Binder design against the NIPSNAP protein from Clostridium

The binder covered a largely hydrophobic face of the β-sheet of the Clostridium NIPSNAP protein, together with an acidic edge strand and the helix that follows it. Every structure and binding effect described here came from computation, and none was measured.

Target sequence: MFQLRTYTLASEEAAKIYLDIHWARHLKSLSKYGIKVHGVFLAKETNLAQVVALVSYEEGASISEVNAAYMKSPDLRADMEGFNIEDIISVDEILLEEAKYFQMEDDSRK

Starting minibinder, 64 residues: QPEDAEYASVFVSPERDGYDQVVVLLVDRDGNSYLAGNFPVPARELDDVLRELRERFRRLRARR

The two are predicted to dock like this:
């Protein structure tokens, strides 16, 4: 199960800090919770200061339970140390499916 | 560089309200990821958009 997470930050500075420092920590910690990170990006074509993360969860996982476990954990506190949490204005979450027929390429050898 | 992409992955939101979200990820030979698209598409146009994206990626790879 794939999820697109869009974080709206209070400023471009906050978004850059969140991406460069705090998402680097998330990359190391989230695997303990069965969360795989496929990419994290600064949004470029918007009026808003946003960080966009593409993640996936293990087959059969409850996304809400997995995230609740992380939110209670020492890993969250360590990941977010030094960040002003009030700079996160909102988080939008969209469930995604990989487009299977797009992946059928003739010269795929990997 | 996105021009050097080895793979393209496309993701879609199961949509209500007549639109699907399309997300396009390119990955180069060094493993760097690039967000090449993040846009809504009318649901009835989704198949045409996916076909076009597949063709654009094939042309991108063919130039190298």

The binder's first strand paired with the target's edge, with backbone hydrogen bonds from binder V10 to target A99 and from binder V12 to target E97. Binder F11, V23, L25 and L35 lay against the target's sheet, while the binder's helix met target A99, F102 and E105. Each candidate carried swaps in the binder and was compared with its parent, the best design up to that point.

The first candidate was L35W/N38Y/R54Q. On the third strand, L35 had rested on target F41 and N38 had grazed target L4 and V52, while R54 in the helix had leaned on target F102. The predicted effect was strongly negative, and the parent was kept. No reliable pose emerged, so the loss could not be traced to any one swap.

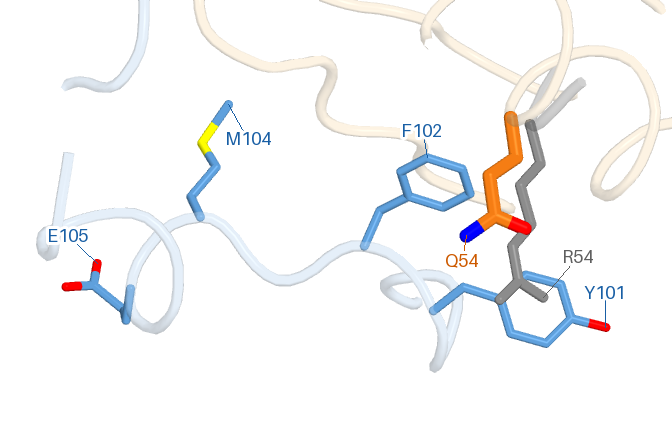
R54Q is shown near target Y101, F102, M104 and E105, with the old side chain gray, the new one orange and target residues blue. In every panel, a dashed line is a polar contact in that particular model; the description keeps to bonds found in a majority of the models.

S13V changed a loop serine that had brushed target I94, L95 and L96. It was predicted to impair binding severely and was dropped. The binder could no longer be placed with confidence, perhaps because the turn after the paired strand suited a residue as small as serine.

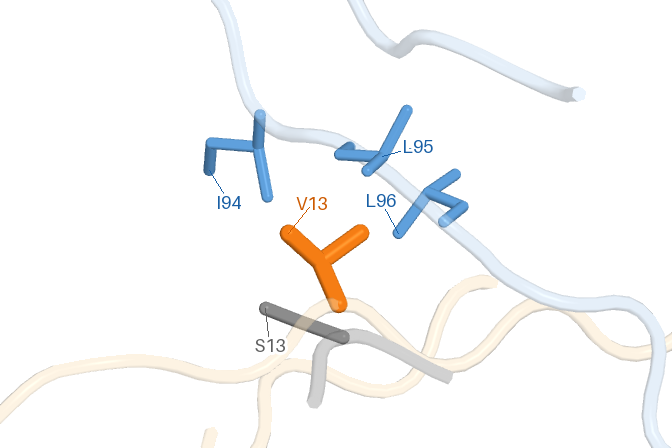
S13V is overlaid on the parent's pose beside target I94, L95 and L96.

L25A/L35G/L53V shortened three leucines: L25 and L35, which had both contacted target F41, and L53, which had just reached target F102. This candidate was expected to be a much weaker binder and was set aside. It had no dependable pose. Stripping the hydrophobic cover from target F41 was a plausible cause, although the swaps were not tried separately.

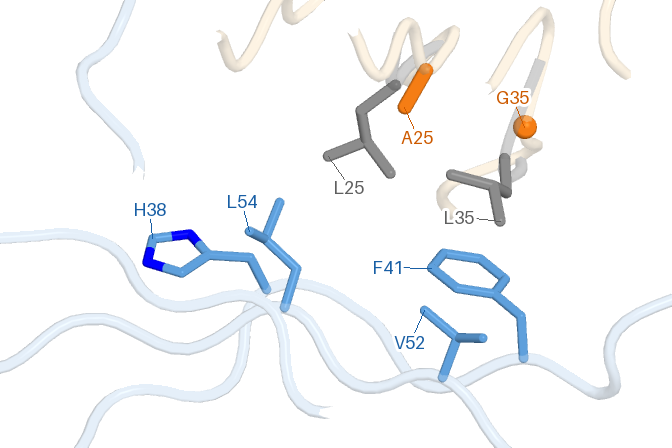
L25A/L35G is overlaid on the parent's pose with target H38, F41, V52 and L54.

R61Q replaced a helix arginine that had formed a salt bridge with target E105. Predicted binding was essentially unchanged, and the parent stayed. Q61 made no lasting contact, and binder P14 came away from target E97. The salt bridge apparently contributed little, as is common for charge pairs exposed to water.

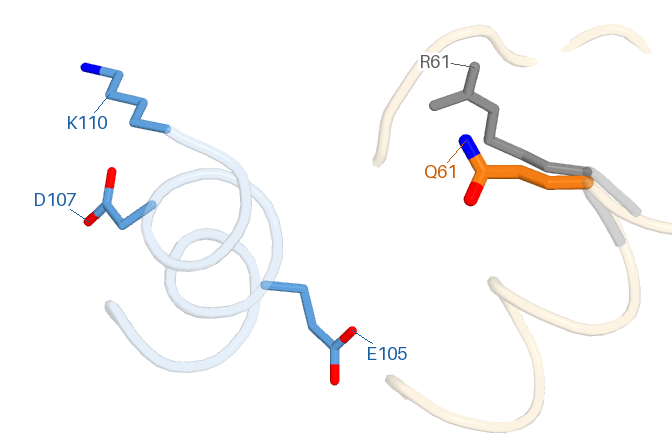
R61Q is shown with target E105, D107 and K110.

N38E put an acid where asparagine had lightly touched target L4 and V52. The swap was predicted to diminish binding greatly and was not kept. The modelled placement became uncertain. A longer side chain may have fitted poorly here, and a charge would be costly beside these hydrophobic residues.

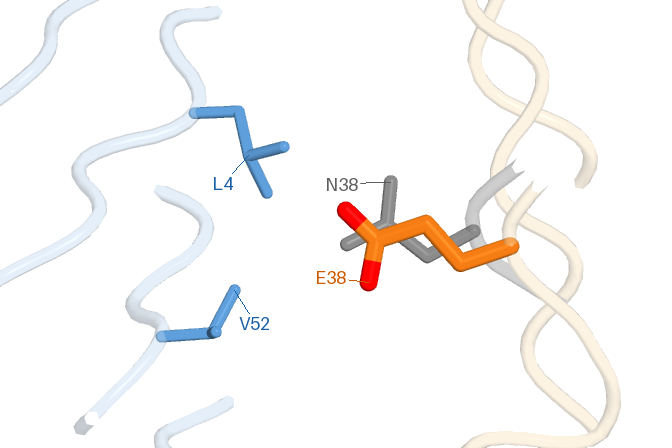
N38E is overlaid on the parent's pose next to target L4 and V52.

In F11L/L35V/R61M, the original F11 had nestled among target F2, L54, L96, E97 and E98, L35 had touched target F41, and R61 had paired with target E105. The predicted effect was negative and large, so the parent stood. The binder shifted: L11 kept the old partners except target E97, V35 met target F41 and L54, and M61 met target M104. Binder V10, P14 and L25 lost their packing against target A99, E97 and F41, respectively. Since R61 had seemed dispensable, the smaller side chains at 11 and 35 were the likelier cause.

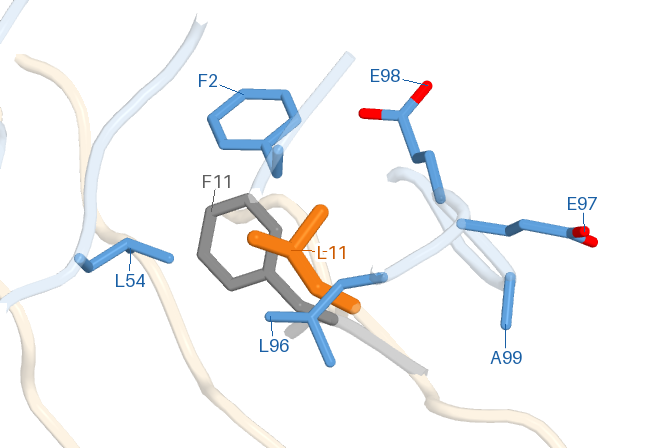
F11L is shown among target F2, L54, L96, E97, E98 and A99.

S9N altered a first-strand serine in slight contact with target E98. The result was expected to be a far weaker binder and was discarded. N9 still only grazed target E98, and binder S33 lost its hydrogen bond to the backbone of target H38. Asparagine gained no new partner, but the contacts did not fully explain so large a drop.

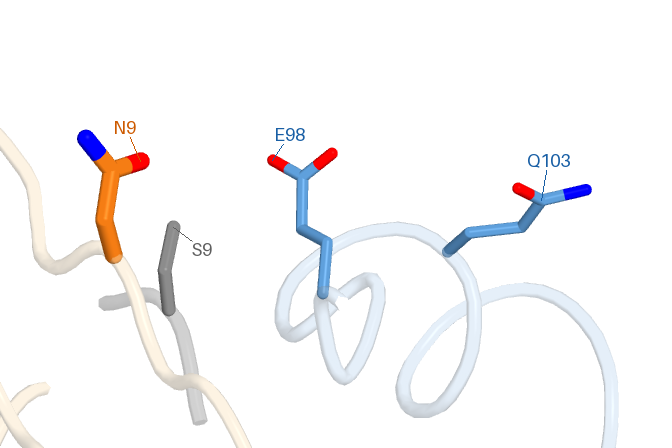
S9N is shown beside target E98 and Q103.

Y7F/F11K/R61Y changed Y7, which had no regular partner, F11 in its site around target F2, L54 and L96, and R61 opposite target E105. Together the swaps were predicted to impair binding heavily, and none was retained. No trustworthy pose was found. Burying lysine's charge in a hydrophobic site was the most likely problem, though that swap was not isolated.

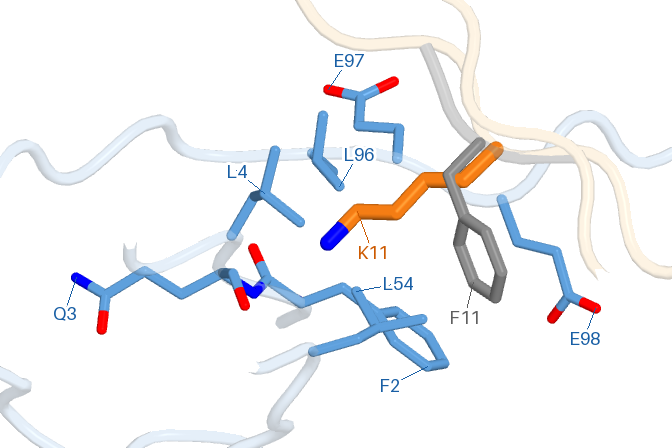
F11K is overlaid on the parent's pose among target residues including F2, L4, L54 and L96.

Before A8L/S13N/S33A, A8 had sat against target F102, S13 had skimmed target I94 to L96, and S33 had hydrogen-bonded to the target H38 backbone while touching target F41. A strongly negative effect was predicted, and the parent remained. The pose was unresolved. Alanine lacks serine's hydroxyl and position 13 had again been enlarged, so either could have contributed.

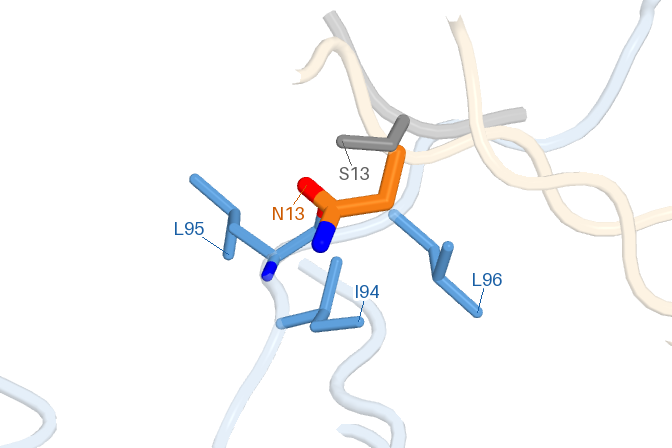
S13N is overlaid on the parent's pose near target I94, L95 and L96.

V10G/S13I/N38F replaced V10, which had paired with target A99 and lain against it and target F102, along with S13 and N38, which had lightly touched the target's edge strand and sheet. The combination was predicted to diminish binding sharply and was dropped. It gave no convincing pose. Glycine may have loosened the paired strand, but the other two positions had each been sensitive on their own.

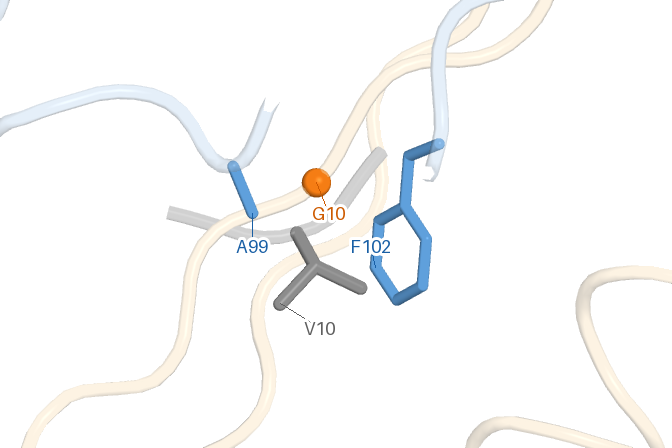
V10G is shown with target A99 and F102.

S33E exchanged the serine that had bonded to the target H38 backbone and rested on target F41. This candidate was expected to bind far more weakly and was not carried forward. With no reliable pose to inspect, the simplest inference was that the short hydroxyl side chain mattered, which also fitted the candidate containing S33A.

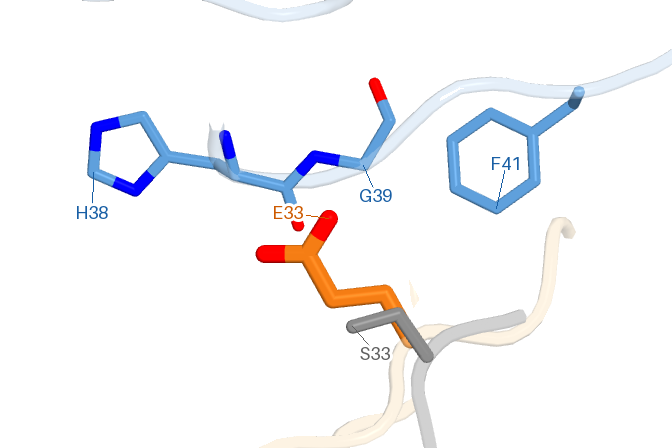
S33E is overlaid on the parent's pose by target H38, G39 and F41.

F11M put a flexible chain in place of the ring seated among target F2, L54 and L96 to E98. Its predicted effect was strongly negative, and F11 stayed. The binder's position became uncertain. Hydrophobicity alone seemed insufficient: as the leucine and lysine candidates had also suggested, the site probably favored a broad, rigid aromatic ring.

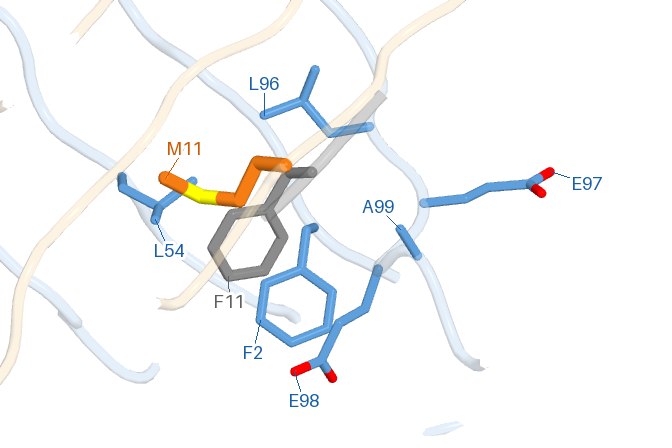
F11M is overlaid on the parent's pose among target F2, L54 and L96 to A99.

E6V/V10D/V12A lay entirely on the first strand, where E6 had just reached target K110, and V10 and V12 had paired with target A99 and E97. It was predicted to impair binding greatly and was rejected. No pose could be trusted. Aspartate and alanine favor strands less than valine does, and a charge beside target F102 may have added to the cost.

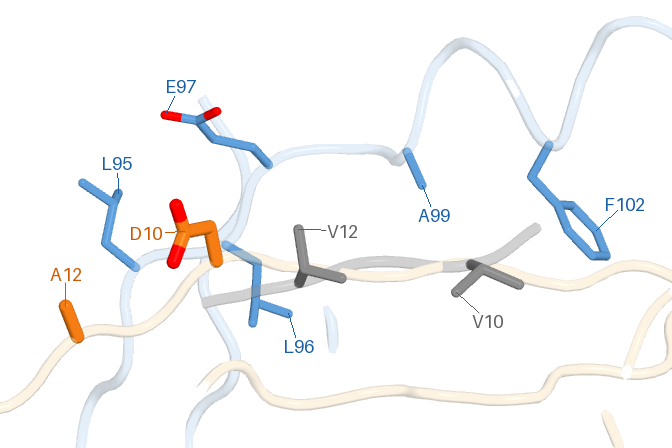
V10D/V12A is overlaid on the parent's pose with target L95, L96, E97, A99 and F102.

In S9R/V10A/P14R, S9 had grazed target E98, V10 had lain on target A99 and F102, and the loop residue P14 had touched target E97. These swaps were predicted to improve binding, and the candidate became the parent. R9 formed a salt bridge with target E98 and a hydrogen bond to target H38, while R14 lay along target E97 and formed a salt bridge with it. A10 kept the backbone bond to target A99 and the contact with target F102. Binder L25 gained target L54, binder L53 settled onto target F102, and binder L50 left target A99. Long cationic side chains probably complemented the acidic edge as asparagine at 9 could not, although no single swap could be credited.

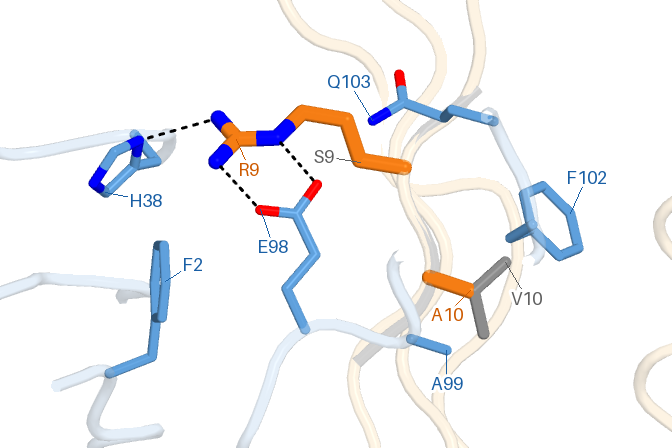
S9R/V10A is shown with target F2, H38, E98, A99, F102 and Q103.

D20H changed a second-strand aspartate that had no persistent contact with the target. It was predicted to boost binding and joined the three earlier swaps in the parent. H20 made no persistent contact either, and binder F11 lost its contact with target E97, so the contacts did not explain the gain. Removing a negative charge may have helped against an acidic surface.

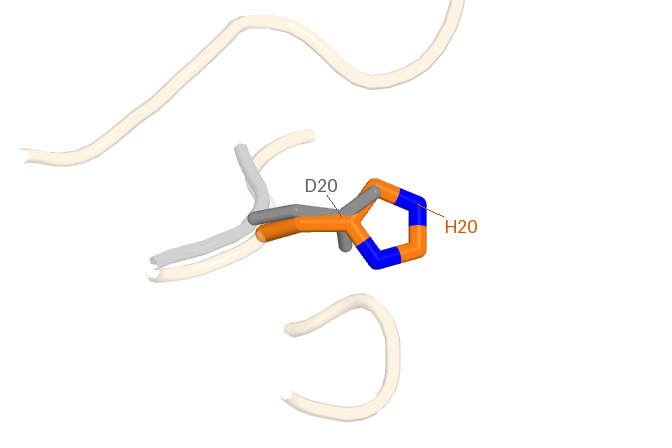
D20H is shown with no target residue close enough to be drawn.

Y7E/Y19R/L53A replaced two tyrosines without stable target partners and the helix leucine lying on target F102. The predicted effect was about neutral, so the parent was kept. E7 brushed target Q103, R19 found no steady partner, and A53 still reached target F102. A large side chain at 53 therefore seemed unnecessary.

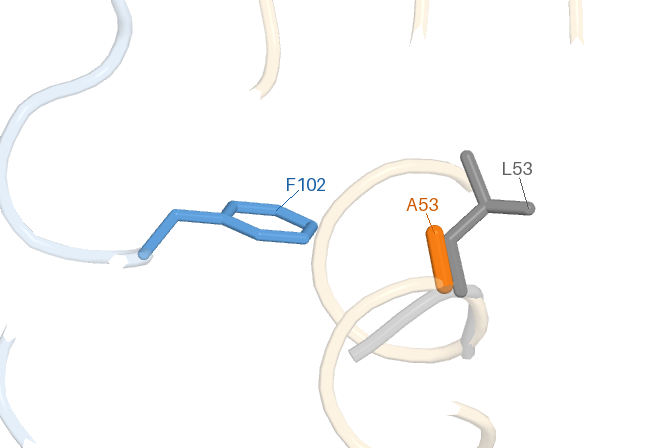
L53A is shown next to target F102.

A8M lengthened a first-strand residue that had rested on target F102. Binding was expected to stay about the same, and the swap was not adopted. M8 met the same ring and nothing new, suggesting that there was room for extra bulk but little reward for it.

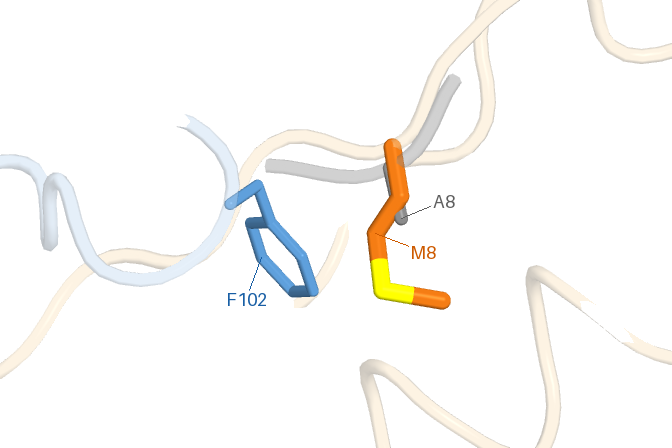
A8M is shown against target F102.

The best design overall carried S9R/V10A/P14R/D20H and was expected to be a much stronger binder than the start. In its confidently modelled interface, binder Q21 also touched target I94 and binder R58 touched target D106. The R9 salt bridge persisted, whereas those from binder R14 and R61 were not among the final contacts.

Final sequence: QPEDAEYARAFVSRERDGYHQVVVLLVDRDGNSYLAGNFPVPARELDDVLRELRERFRRLRARR

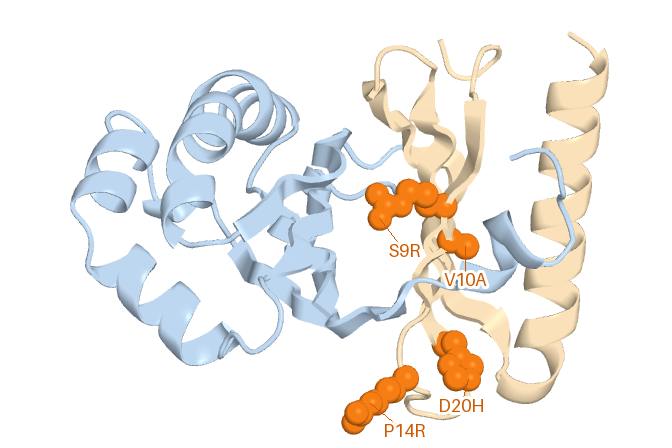
The whole final complex is shown with the target pale blue, the binder pale orange and the side chains that differ from the start as orange spheres.

Overall, the predictions favored a binder strand paired through positions 10 and 12 with target A99 and E97, with a small hydrophobic residue at 10 and phenylalanine at 11 seated among target F2, L54 and L96. They favored keeping hydrophobic cover from binder V23, L25 and L35 over target L4, L96 and F41, and serine at 33 for the target H38 backbone. Arginine at 9, facing target E98, was favored in combination with alanine at 10 and arginine at 14, and histidine was preferred to aspartate at 20. Binder positions 8 and 53, beside target F102, tolerated changes in size, and R61 appeared optional. The predictions argued against a nonaromatic residue at 11, asparagine at 9, larger residues at 13 and glutamate at 33 or 38. Less certainly, because those swaps came in groups, they also disfavored glycine or aspartate at 10 and trimming the leucines over target F41.